# Reading a nanobody interface on a Roadblock/LAMTOR2 domain

The target was a Roadblock/LAMTOR2 domain-containing protein, and the binder was a 116-residue nanobody. The site spanned helix surfaces, a short stretch of strand and the neighboring loops, mixing greasy side chains with charged ones. All structures here were modeled, so every effect on binding is a prediction rather than a measurement.

Target sequence: MPGIDECLLEAMRLPGARGAALVDWTSGLALGSVGEFPGGDAEAAATEAAELARLAAEQRAFAPEHPNSPESPGSSAADDGHSVEDLIISNRDSYHLLRFVRTDFDSSVFLHVWLGRRDGNLALARIRLEEMAGKLVLG

Starting nanobody: QVQLQESGGGLVQPGGSLRLSCAASGDVSSIDMMGWYRQSPGKQRELVATIFKNGKIAHVYSVKGRFTISRENAKNAWYLQMNSLKPEDTGVYYCHALFEDDSESWGQGTQVTVSS

A model of the two together, with the target as the first chain:
Amino acid sequence: MPGIDECLLEAMRLPGARGAALVDWTSGLALGSVGEFPGGDAEAAATEAAELARLAAEQRAFAPEHPNSPESPGSSAADDGHSVEDLIISNRDSYHLLRFVRTDFDSSVFLHVWLGRRDGNLALARIRLEEMAGKLVLG
Amino acid sequence: QVQLQESGGGLVQPGGSLRLSCAASGDVSSIDMMGWYRQSPGKQRELVATIFKNGKIAHVYSVKGRFTISRENAKNAWYLQMNSLKPEDTGVYYCHALFEDDSESWGQGTQVTVSS
């Protein structure tokens, strides 16, 4: 089963991938990171992405219409009280994808991938990140 | 299949430098990425740096600025330049190749020891 390093390297195989990290949004710390991040500061990038992920997971505006309902078969949505599966930020020259990960213990982590827009494929990245999140083993 | 052989390990003082080499024999044309991993006693093997076929480099944050991975195509060789070495860098360093078909090869490892 893939661990953190293997998962992050698999993310780096995506077309256009520039950097990948696994981040705990409750602490703001990266559990692992590879590649590049804006400004060259992986710690700052993890902190900023964690703040956004926490807000998305905790804001009532994004809550499901039926809290605690099973939504879809085989969904990788976290069972920690939110239904947000991912966040996608489209910049002029790049994408950032934040994919929430279900763990055996606590669903407070997400995969962050930074893709170049010209050479990246957003639809492929979304599919592959869902697969990677479903296979990731922490532990 | 491809065989990997590391060299260049040894004993070095803190703050020193070492250059690890990985020589590949066999057909390297299907290698998708080459990487260096390290394993300290009692710990799991961890990624250090990777270079992809297209030249893109990915390194873990803890060695950024200190370690540099590079490739010499004419010799089918890969290098890890390790500068500003610390005692926590001590371990066995392995060369690793991942192929386009997701098969992999590992070297036997070379010992790096950083102590005064």

Numbering runs sequentially along each chain, without an antibody numbering scheme. In each round a script changed the template, meaning the best design so far, and the variant was compared with it. All changes were in the nanobody.

## The loops facing target M12 and R13

Round 1 made the change D32Q, and predicted affinity fell below the template's. Binder D32, in CDR1, had formed a salt bridge with target R13. Glutamine can hydrogen-bond but has no negative charge to offer an arginine, which probably explains the loss. The variant could not be placed reliably on the target, and the template stayed.

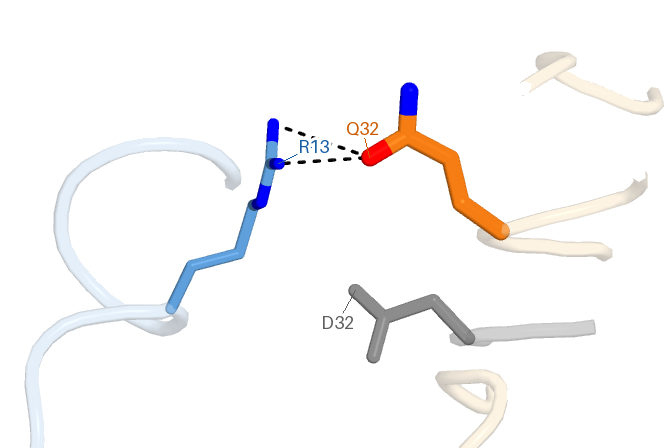
D32Q beside target R13, with the old side chain in gray, the new one in orange and target residues in blue. In every panel, a dashed line is a polar contact in that particular model; the description keeps to bonds found in a majority of the models.

With F52K+D102Y in round 2, modeled binding weakened sharply. Binder F52, in CDR2, had rested against target M12, while D102, in CDR3, had formed a salt bridge with R13. The pair put a positive charge on a greasy contact and removed a negative one near the arginine. Either could have hurt, and no dependable complex emerged to tell them apart.

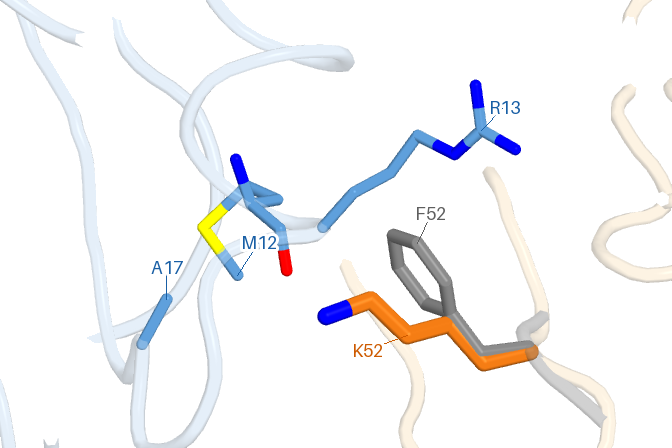
F52K near target M12, R13 and A17, with the variant laid onto the earlier design's pose.

Round 3 tried K56E+L98I, which was predicted to be far worse than the template. Binder K56, in CDR2, had lain against target M12 and hydrogen-bonded to the backbone of M12 and A17, whereas L98, in CDR3, only grazed R13. Lysine can donate hydrogen bonds to backbone carbonyls and glutamate normally cannot. That offered a possible explanation, but the changes came together and the variant's position was uncertain.

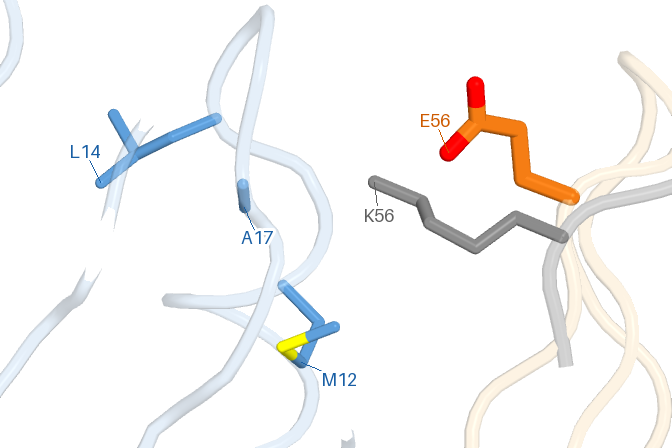
K56E alongside target M12, L14 and A17.

With M33L in round 4, computed binding came out about equal to the template's. Binder M33, in CDR1, had touched both L9 and R13 of the target, and the shorter leucine kept only R13. Framework K64 also lost its hydrogen bond to the backbone of target G40. Another hydrophobic residue thus seemed acceptable here, but it brought no gain and was not kept.

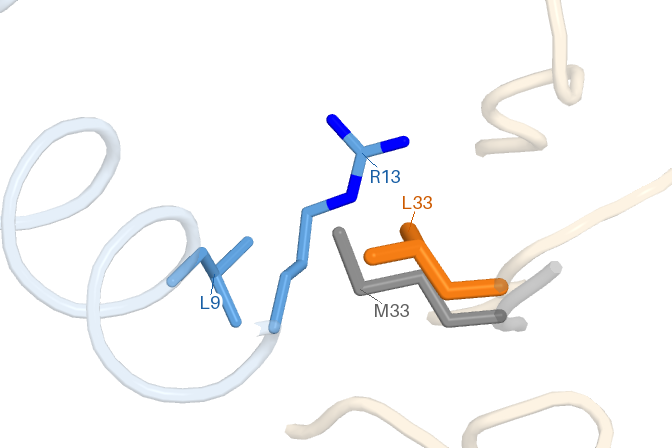
M33L beside target L9 and R13.

## CDR2 and the neighboring target strand

Round 5 introduced F52L+A58V, and expected affinity was about the same as the template's. Leucine at binder position 52 only brushed target M12 and R13. Meanwhile, valine at 58 settled against M12 and V34, where alanine had made only glancing contact with M12, V34 and G35. Packing gained at one position may have offset packing lost at the other. The K64 bond to target G40 disappeared again, and the template was unchanged.

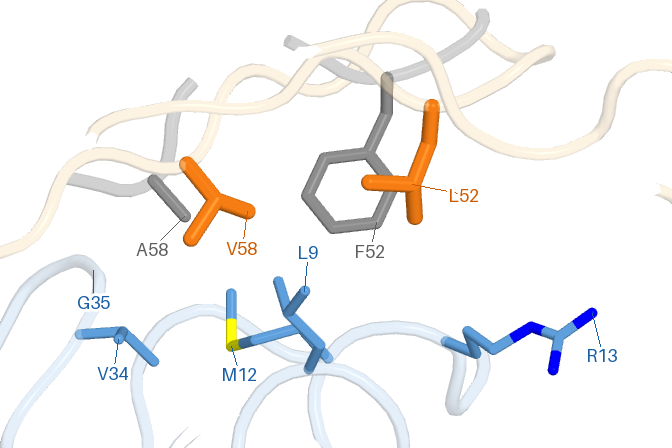
F52L+A58V among target L9, M12, R13, V34 and G35.

Round 6 tested F52H, and predicted affinity diminished. Histidine preserves a flat ring, but it is smaller and more polar than the phenylalanine that had covered target M12. The model gave no trustworthy placement. A reasonable inference was that the methionine favored a nonpolar partner, and that a ring alone was not enough.

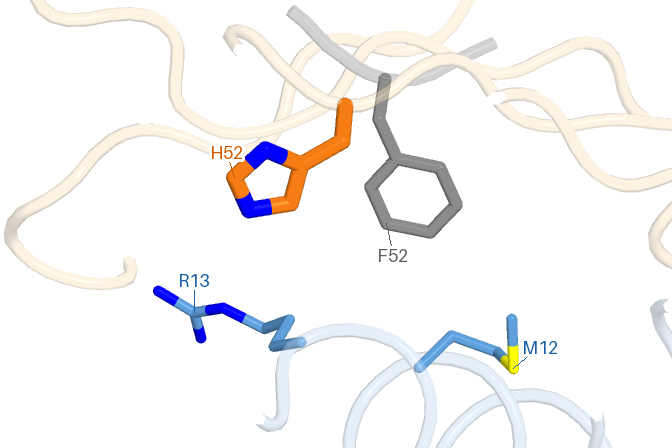
F52H next to target M12 and R13.

With N54D+H59I in round 7, modeled binding improved, and the variant became the template. Binder position 54, in CDR2, had no lasting target contact as either residue. H59 had skimmed target S33 through E36, whereas I59 formed a backbone-to-backbone hydrogen bond with G35.

A side chain cannot make that bond itself, but β-branched isoleucine favors an extended backbone and may have helped align the chains. The gain still belonged to the pair, since neither change was tested alone.

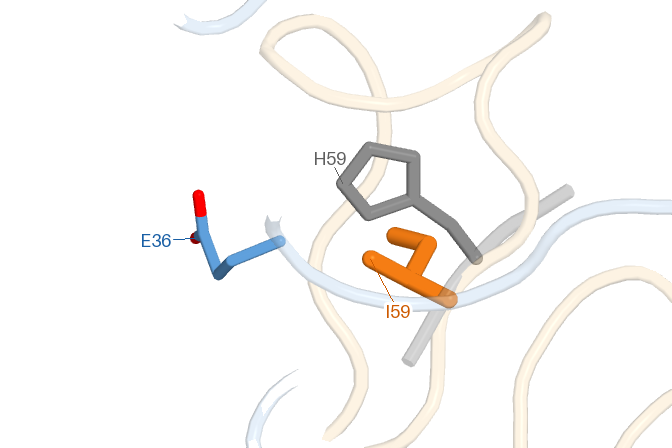
H59I near target E36.

## CDR1 and the residues around it

Round 8 made the change D32F, which was computed to be far worse than the new template. Binder D32 had still been paired with target R13, and the phenylalanine variant found no convincing fit. Aromatic rings can stack against arginine, but here a ring apparently could not replace a small, negatively charged partner.

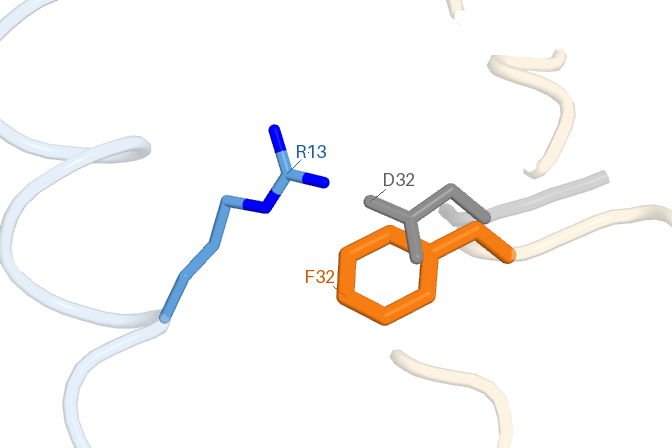
D32F beside target R13.

With M34A in round 9, predicted binding came out stronger, and the change was carried forward. Neither methionine nor alanine at this CDR1 position made steady contact with the target. Next door, however, binder M33 regained contact with target R13, which had lapsed in the previous template. Removing bulk may have let the loop settle differently, so the benefit appeared to be indirect.

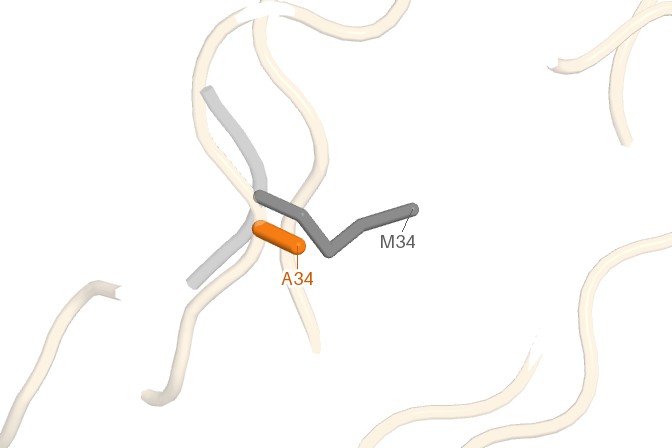
M34A, with no target residue close enough to be drawn.

Round 10 combined D32S+K56L, and expected affinity was much lower than the template's. Serine gave up the charge that had paired with target R13. Leucine could in principle still lie against M12, but it could not reproduce the hydrogen bonds from binder K56, which by then went to the backbone of target M12 and L14. No reliable complex was found, and the damage could not be divided between the changes.

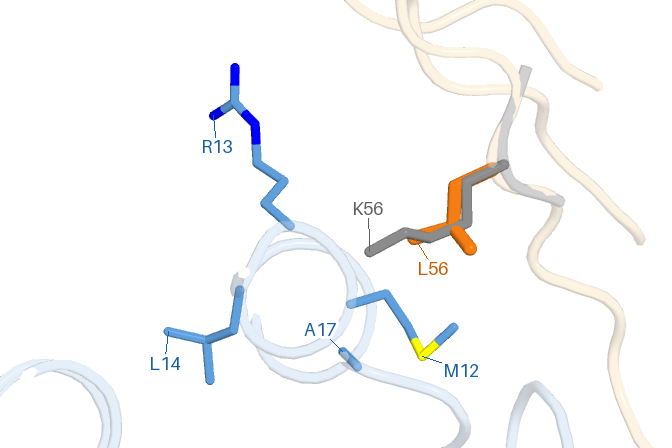
K56L near target M12, R13, L14 and A17, with the variant laid onto the earlier design's pose.

## Framework-side packing and the rim of the site

Round 11 brought I57P+L98I, and predicted affinity improved over the template, so both changes were kept. Binder position 57, in CDR2, only grazed target M12 before and after, and position 98 had no persistent contact. Binder K56 actually lost its packing against M12 and its bond to L14, while A58 lost contact with V34.

The contacts did not explain this gain, although proline might have stiffened CDR2 in a useful shape. The result did show that L98I could be tolerated, which made K56E the likelier source of trouble in round 3.

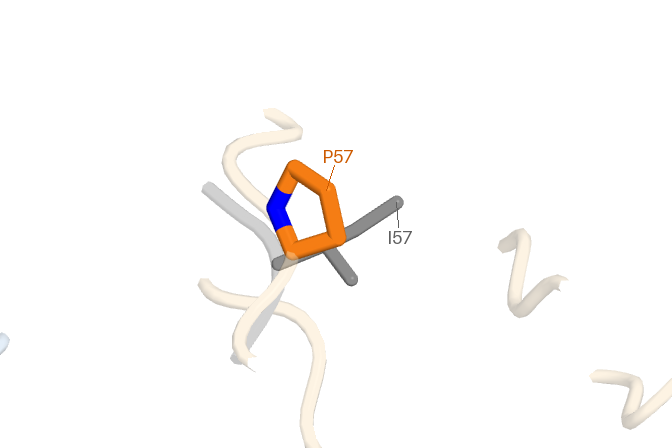
I57P, with no target residue near enough to be shown.

With D32W+T50M in round 12, modeled binding weakened greatly. Tryptophan removed the salt bridge to target R13, and methionine replaced the compact CDR2 threonine that had sat against target L9. Both added bulk, and the variant had no dependable placement. Because other replacements of D32 had already fared poorly alone, this round said little about position 50.

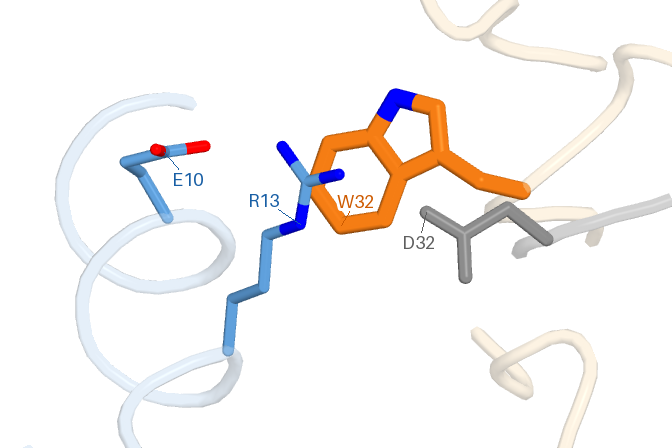
D32W near target E10 and R13.

Round 13 tried A58M, which was predicted to be far worse than the template. Binder A58 had fitted against target M12, and with methionine there the complex could not be modeled with any certainty. The surface is greasy, so crowding seemed a likelier problem than chemistry. Valine had been accommodated in round 5, though alongside F52L and in an earlier template.

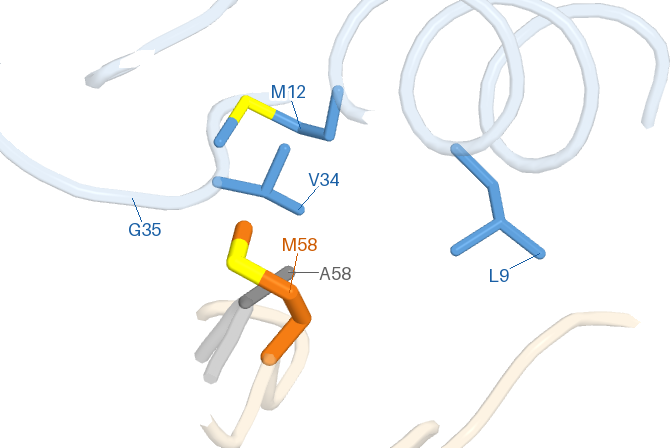
A58M among target L9, M12, V34 and G35.

With M33R+A58L in round 14, computed binding came out much weaker. Binder M33 had rested on target R13, so arginine there risked bringing like charges together. Leucine at 58 added bulk against target M12, much as methionine had. Both explanations were plausible, but no credible structure or separate test distinguished them.

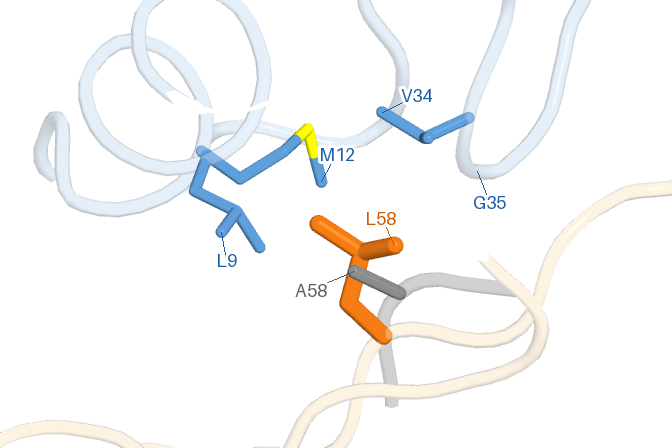
A58L among target L9, M12, V34 and G35.

## Side chains and backbone along the contact surface

Round 15 paired D32S+I59A, and expected affinity was far lower than the template's. Here the new contacts could be read. Binder S32 had no steady contact in place of the salt bridge to target R13, while A59 kept the backbone hydrogen bond to G35. That bond therefore did not require isoleucine. The missing salt bridge was the visible loss, although a cost from I59A could not be excluded.

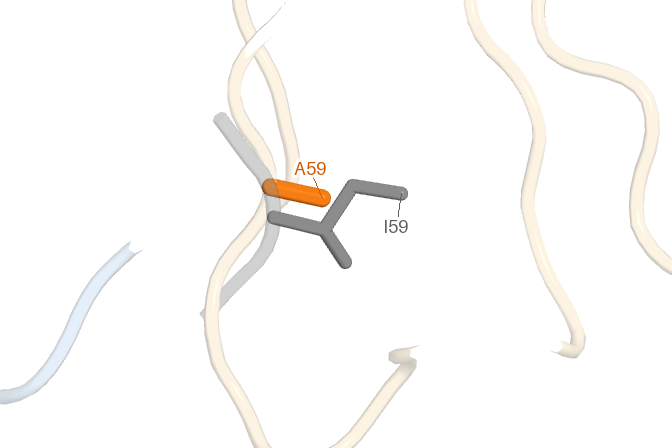
I59A, with no target residue within drawing range.

Round 16 tested D102Y alone, and predicted affinity dropped steeply. In this template binder D102 made only slight contact with target R13, yet the tyrosine variant could not be positioned reliably. The aspartate may have supplied longer-range attraction, or the large ring may have disturbed CDR3. A residue with little direct contact was evidently not always free to change.

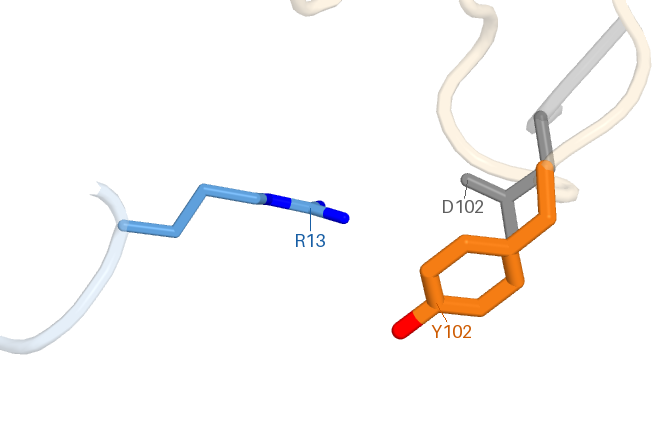
D102Y near target R13.

With F52Y in round 17, modeled binding weakened. Tyrosine kept the phenylalanine's contacts with target M12 and R13 and added a hydrogen bond to the backbone of target L9. That bond may not have repaid the cost of taking a hydroxyl out of water. As with histidine, a more polar ring did less well at this position.

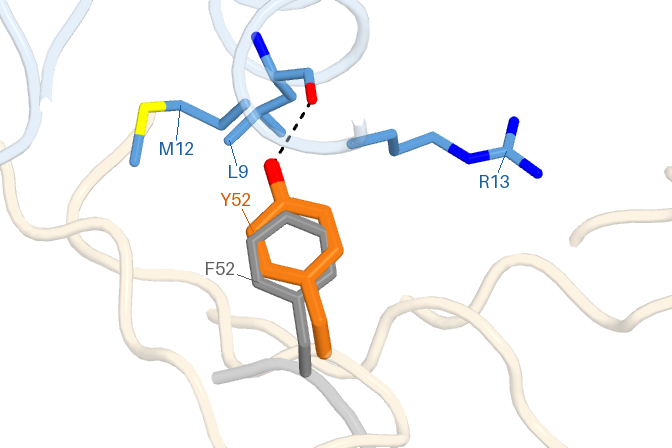
F52Y beside target L9, M12 and R13.

Round 18 made A58G+I59H, which was computed to be far worse than the template. Glycine removed the methyl group that had met target M12 and probably loosened CDR2. Histidine restored the starting residue at 59, which had lacked the backbone bond to target G35. With no settled complex to inspect, neither change could be singled out.

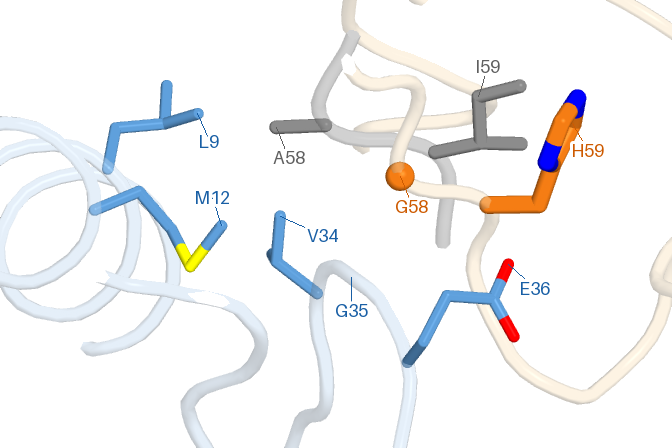
A58G+I59H near target L9, M12, V34, G35 and E36.

## The whole interface

The best design was the template from round 11, carrying M34A+N54D+I57P+H59I+L98I. It was predicted to bind far better than the starting nanobody, and its interface was modeled with confidence.

Final nanobody: QVQLQESGGGLVQPGGSLRLSCAASGDVSSIDMAGWYRQSPGKQRELVATIFKDGKPAIVYSVKGRFTISRENAKNAWYLQMNSLKPEDTGVYYCHAIFEDDSESWGQGTQVTVSS

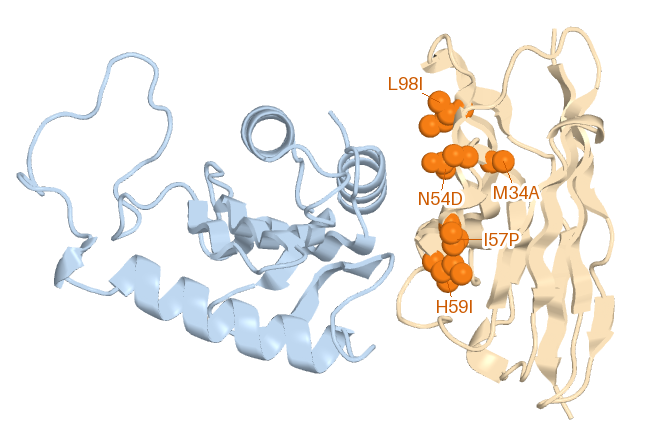
The final complex, with the target in pale blue, the binder in pale orange and side chains that differ from the start as orange spheres.

Around target R13, the predictions favored aspartate at binder position 32 for the salt bridge and a hydrophobic residue at 33. They also favored keeping D102 nearby. Around target M12, they favored nonpolar F52, a compact residue such as alanine at 58, and K56, which finished with hydrogen bonds to the backbone of M12 and A17.

Along the target strand and adjoining loop, binder I59 and Y61 made backbone bonds to G35 and S33, and V60 lay against V34. Y61 also covered target A42 and E43, while K64 formed a salt bridge with E36. Binder L47 hydrogen-bonded through its backbone to target D5 and rested on D5 and L9, with T50 also meeting L9. The framework positions were never varied, so their ideal side chains remained unknown.

The predictions argued against removing the charge at 32, placing tyrosine at 102, adding polarity at 52 or putting a long side chain at 58. Replacing K56 also looked risky, though it was only tried in pairs. Overall, they favored preserving the direct side-chain contacts while adjusting nearby residues that may shape how the loops meet the target.